Interviewer: The target is the co-chaperone DjlA N-terminal domain-containing protein from Flavobacteriales: MKSEQANWTKSELQTYILLLCANADSIETEEEIGLIKTKTNKEIFDKMYQEFSADTEEESLEKIQDNLVELEYSHKELTELRREMFEVFFSDKKFSMMENTLDKILDNILY

The starting minibinder is: SVEELRREVEELRRKAMRPFRGLGVSDGEFEARAEKAYRHYKEESGGADSEEEALRIALRALRSLEIMGSVSLAIAEVLLENR

Predicted structure:
Amino acid sequence: MKSEQANWTKSELQTYILLLCANADSIETEEEIGLIKTKTNKEIFDKMYQEFSADTEEESLEKIQDNLVELEYSHKELTELRREMFEVFFSDKKFSMMENTLDKILDNILY
Amino acid sequence: SVEELRREVEELRRKAMRPFRGLGVSDGEFEARAEKAYRHYKEESGGADSEEEALRIALRALRSLEIMGSVSLAIAEVLLENR
């Protein structure tokens, strides 16, 4: 069955991923939300925030995986998505220690 | 209970480590990053005065790593398919 859950646009998927990253440490701040809002529009943000708020972690990860597979991302688009994800994670300095590890892993996979 | 929290931490550690293994990260490097995340969350929480508090901080750190690792792995798998 085609899942209606796997029909997000790239902008919707991006917004959803950033919301998950912002809430990874269980604290959602106005700074993090403001940063996400600069990367999308109000209509998309409101839609994805409502859906994210109703989803469990397991549901969120499944939806992200399904949409990543279905959407045809270019290599450049995936690199930019990764960078934006880390920007949200690293808006607080305490996650900066993870940046080098994941960056190098993704760069190594590319080459 | 503390014993239940210890089991939850161990289970989440294994779960969180799995996507990092898929990305080629050694178990030692994963543990080093988990320790850093634990220390940062411990400082944010004002310390841990009991084993229960320490275990709950560890769960927070491991959950964050599990999410980051899982999303990173999903992205990497799409990149490998498109090479």

All structures and effects on binding here are computed predictions, not measurements.

Is A74R an upgrade over the starting design?

Designer: No, it's predicted to be a sideways move. Ala74, in binder helix 3, only grazes target Leu68. Arginine hydrogen-bonds to target Gln65 and the Leu61 backbone, without evident benefit.

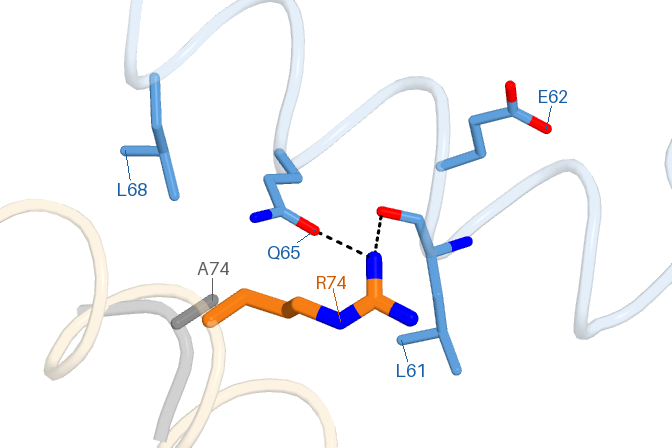
A74R, with the old side chain gray, the new one orange, and target Leu61, Gln65 and Leu68 blue. The close-ups each come from a single predicted structure, whose polar contacts are dashed; the text goes by what most predictions agree on, which may be fewer bonds.

Interviewer: True or false: with E77D, the binder no longer binds as well.

Designer: False; it's predicted to bind just as well. Glu77 in helix 3 merely brushes target Gln65, so the shorter aspartate has little to lose.

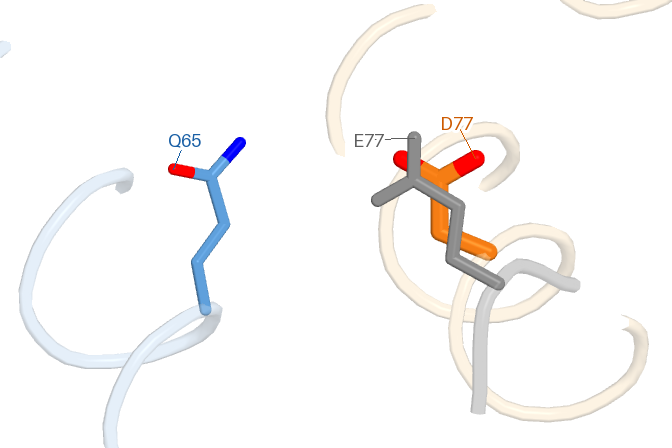
E77D beside target Gln65.

Interviewer: True or false: K36E would cost some binding.

Designer: False; predicted binding improves greatly, making this mutant the current lead. Both side chains rest against target Met97 from helix 2, while binder Phe20 and Arg33 gain contact with target Met98. Removing a positive charge near target Lys94 may be what helps.

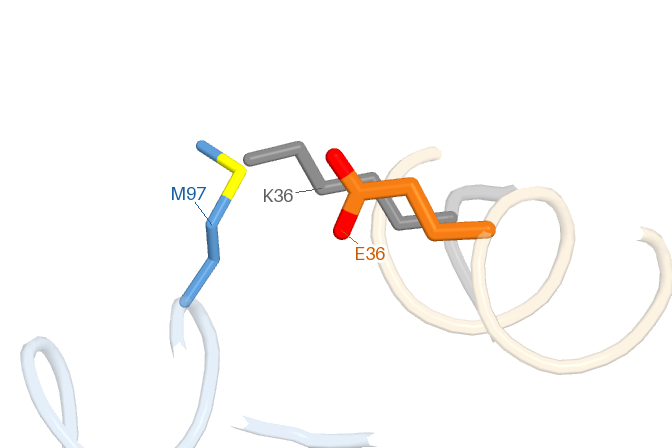
K36E beside target Met97.

Interviewer: Does F20V leave binding intact?

Designer: No, predicted binding is severely impaired. Phe20 in helix 1 lies against target Met98 and Leu102, and the mutant cannot be placed reliably on the target. Valine is probably too short to cover that hydrophobic patch.

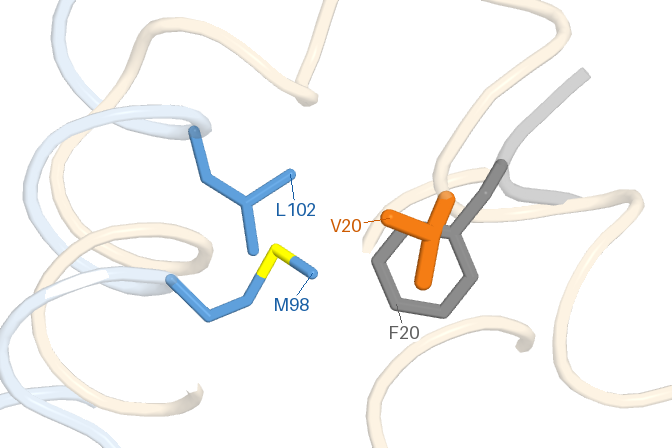
F20V laid onto the earlier design's pose, with target Met98 and Leu102.

Interviewer: Would you expect L65W to destabilise the complex?

Designer: Yes, it's predicted to be less stable. Leu65 in helix 3 touches target Phe95 and Met98. Tryptophan meets target Thr101, Leu102 and Ile105 instead, in a shifted pose where binder Phe20 leaves target Met98. The ring seems too bulky for the original fit.

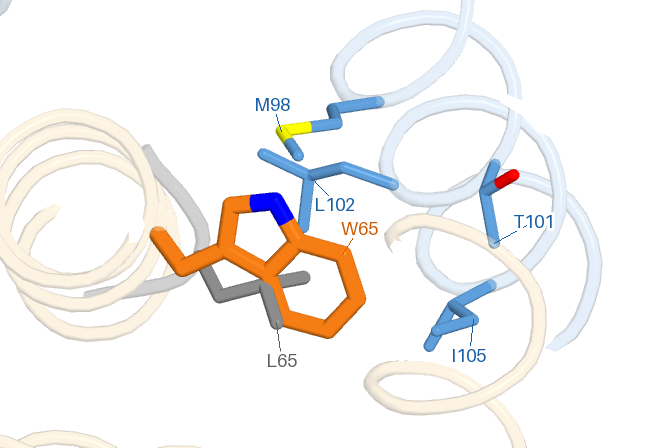
L65W, with the old binder laid onto the new pose, near target Met98, Thr101, Leu102 and Ile105.

Interviewer: Is E66Y an upgrade over the current lead?

Designer: Yes, it's a predicted upgrade, and it's kept. Glu66 in helix 3 sits near target Glu57, another negative charge. Tyrosine lies against target Glu57 and Leu61 and hydrogen-bonds to Glu58, plausibly replacing repulsion with useful contact.

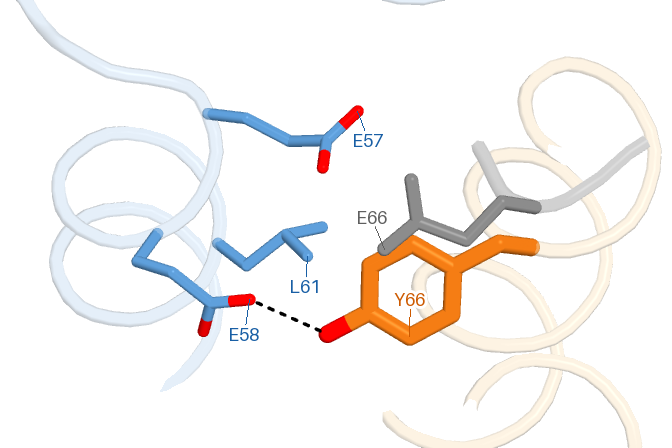
E66Y with target Glu57, Glu58 and Leu61.

Interviewer: True or false: with S64Q, binding falls below the current lead's.

Designer: False; modelled binding is just as good. Ser64 in helix 3 skims several target residues, including Phe89. Glutamine settles against that ring, but the closer contact brings no clear gain.

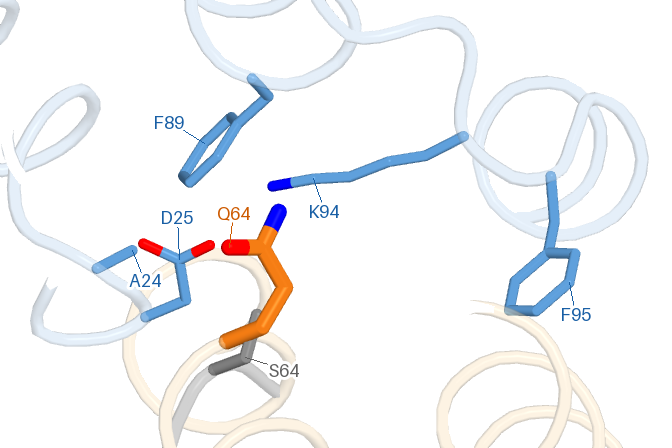
S64Q among target Ala24, Asp25, Phe89 and Phe95.

Interviewer: True or false: V78F would sacrifice some binding.

Designer: False; predicted binding is retained. Val78 in helix 3 already meets target Leu68 and Leu78. Phenylalanine also reaches target Val69, but the smaller hydrophobic side chain apparently suffices.

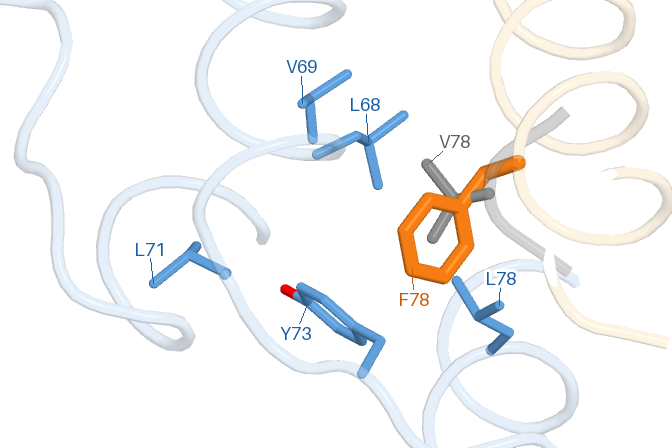
V78F with target Leu68, Val69 and Leu78.

Interviewer: Does E44G leave binding intact?

Designer: Yes, essentially untouched in the prediction. Glycine removes a helix 2 negative charge near target Asp92 and makes no lasting contact itself. Relieving a like-charge pairing doesn't always pay.

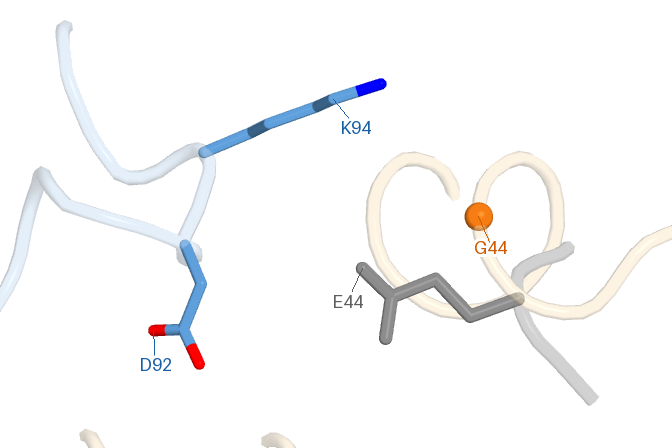
E44G near target Asp92 and Lys94.

Interviewer: Would you expect R63D to destabilise the complex?

Designer: No, stability is expected to stay the same. Arg63 in helix 3 forms a salt bridge with target Glu57, whereas aspartate puts a like charge there. The contacts don't explain why that is tolerated.

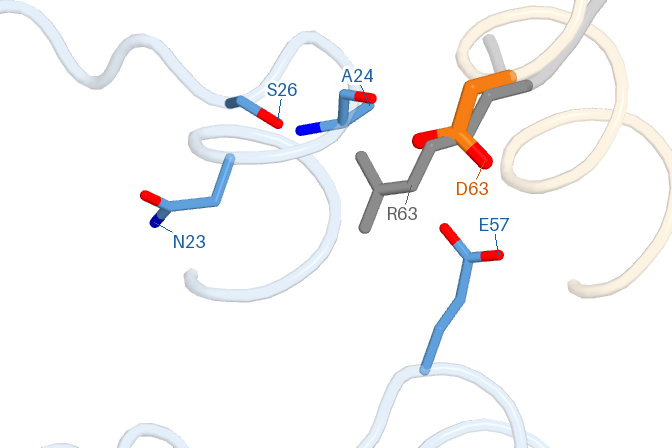
R63D with target Asn23, Ala24, Ser26 and Glu57.

Interviewer: Is Y41V an upgrade?

Designer: No, it's a sideways move in the model. Tyr41 in helix 2 leans on target Asp25 and Phe95, and valine loses both. Binder Met68 picks up target Phe95, which may compensate.

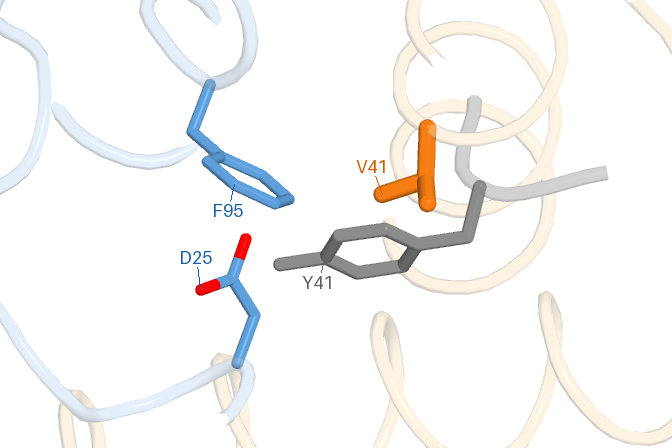
Y41V beside target Asp25 and Phe95.

Interviewer: True or false: with A37Y, the binder holds the target less well.

Designer: False; it's predicted to hold equally well. Alanine and tyrosine both touch target Phe95 from helix 2. Binder Arg63 loses its salt bridge, again without apparent cost.

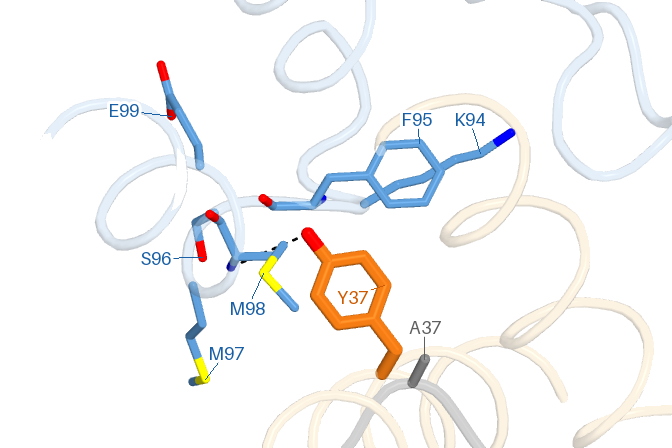
A37Y near target Phe95, Ser96 and Met97.

Interviewer: True or false: E36Y would cost some binding.

Designer: False; computed binding is retained. Tyrosine keeps glutamate's contact with target Met97, suggesting that this binder position doesn't need a negative charge.

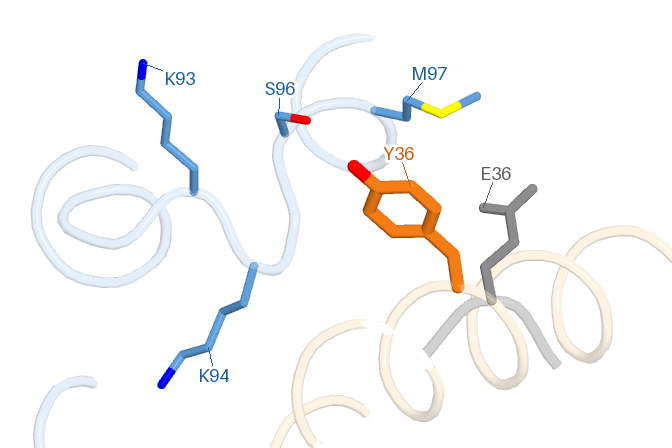
E36Y with target Lys93, Lys94, Ser96 and Met97.

Interviewer: Does E36M leave binding intact?

Designer: Yes, predicted binding is essentially unchanged, so glutamate stays. Methionine also rests against target Met97. With such different side chains performing alike, the earlier gain probably comes from losing lysine.

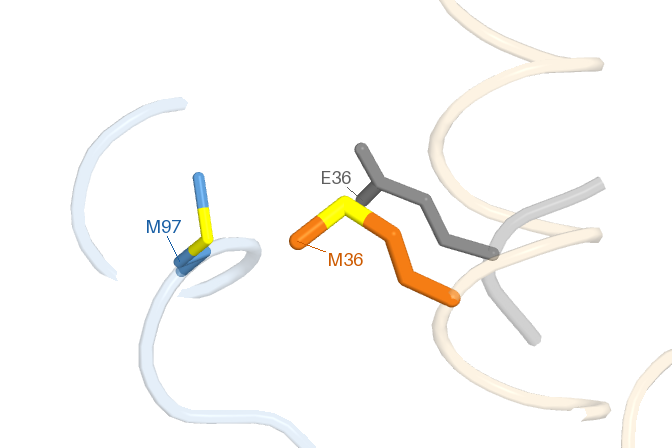
E36M beside target Met97.

Interviewer: Would you expect R63H to destabilise the complex?

Designer: No, modelled stability stays about the same. Histidine trades arginine's salt bridge for hydrogen bonds to target Glu57 and the Ala24 backbone. Since aspartate is tolerated too, neither arrangement seems essential.

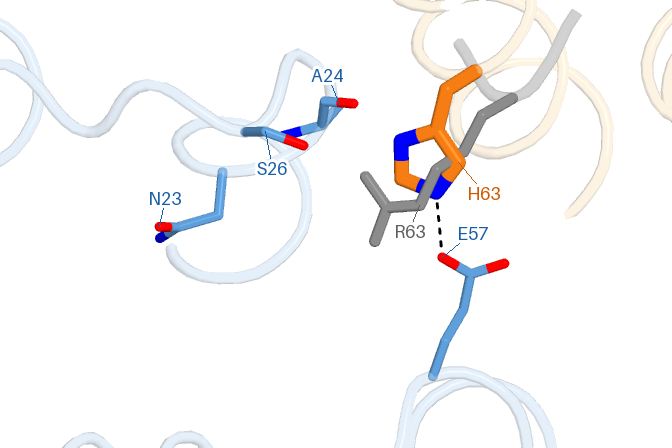
R63H with target Ala24 and Glu57.

Interviewer: Is L79A an upgrade over the current lead?

Designer: Yes, it's a predicted upgrade, and it carries forward. Leu79, late in helix 3, contacts target His75, Leu78 and Leu110. Alanine keeps target Leu110, and its backbone hydrogen-bonds to target His75. A smaller side chain may let this end of the helix seat better.

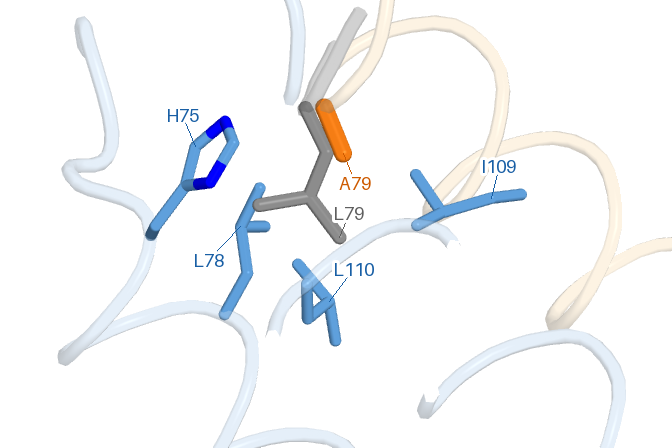
L79A among target His75, Leu78, Ile109 and Leu110.

Interviewer: True or false: with A37Q, the binder no longer matches the current lead.

Designer: False; it's predicted to bind just as well. Glutamine gives up alanine's contact with target Phe95 and only brushes Ser96. This binder position appears permissive.

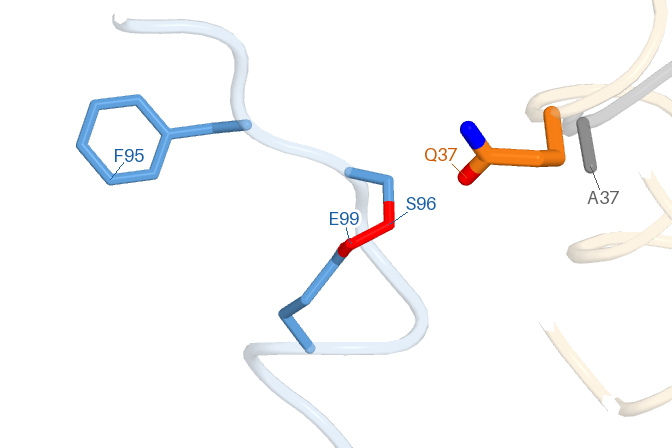
A37Q near target Phe95, Ser96 and Glu99.

Interviewer: True or false: R33F would cost some binding.

Designer: False; it gains predicted binding and joins the current lead. Arg33 in helix 2 lies along target Met97 and Met98. Phenylalanine keeps both and adds target Thr101. An uncharged aromatic ring probably suits those greasy methionines better.

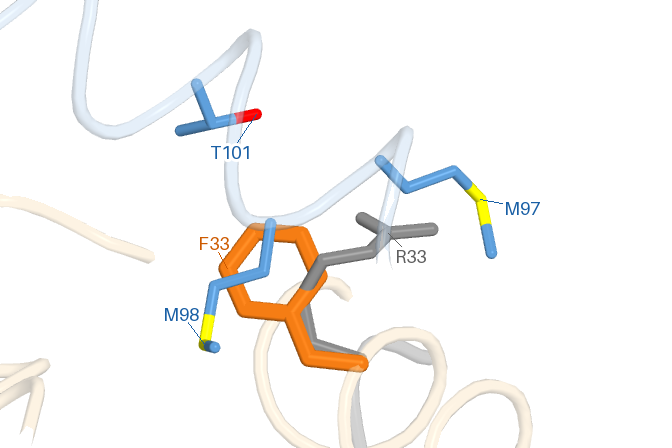
R33F with target Met97, Met98 and Thr101.

Interviewer: Does L65V leave binding intact?

Designer: Yes, it's predicted to be essentially untouched. Valine preserves leucine's contact with target Met98. Unlike tryptophan, a compact hydrophobic side chain seems to fit the existing pose.

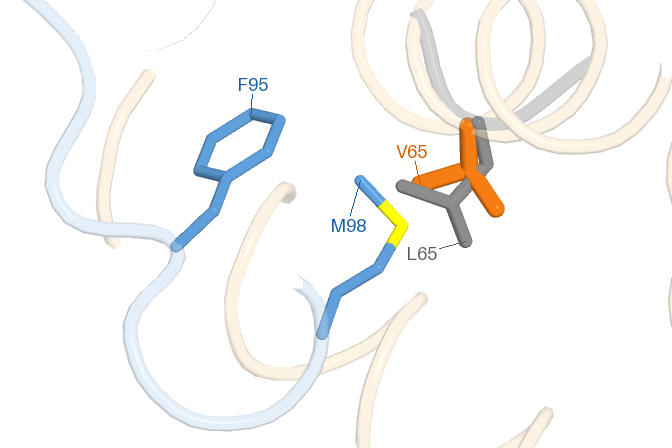
L65V beside target Phe95 and Met98.

Interviewer: Which design comes out best overall?

Designer: The one with the swaps K36E+E66Y+L79A+R33F, which has a confidently modelled interface and is predicted to bind far better than the start: SVEELRREVEELRRKAMRPFRGLGVSDGEFEAFAEEAYRHYKEESGGADSEEEALRIALRALRSLYIMGSVSLAIAEVALENR

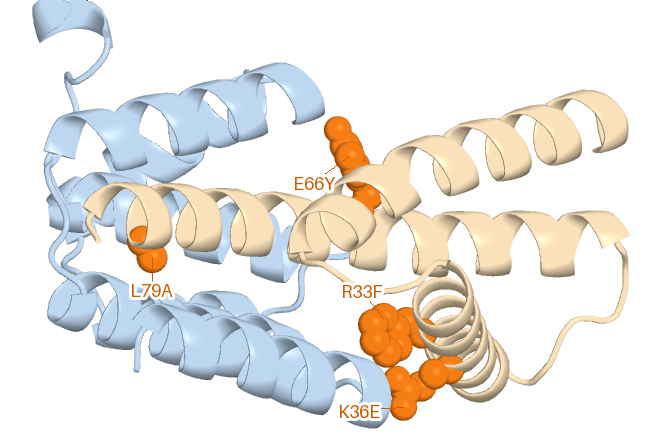
The final complex, with the target pale blue, the binder pale orange, and side chains that differ from the start as orange spheres.

Interviewer: What does this target want from a binder?

Designer: The predictions favor hydrophobic cover around target Met97 and Met98: phenylalanine at binder positions 20 and 33, and leucine or valine at 65. Binder position 36 accepts glutamate, tyrosine or methionine.

Along helix 3, they favor tyrosine at 66, facing target Glu57 and Glu58, and a small residue at 79. Binder Ile67, Met68, Val71 and Ile75 cover hydrophobic target residues including Leu20, Met85 and Phe89, though no swap tests them. Extra polar contacts from binder positions 63 and 74 bring no clear benefit.

On the binder, the predictions argue against lysine at 36, glutamate at 66, shrinking Phe20 to valine, and a bulky tryptophan at 65.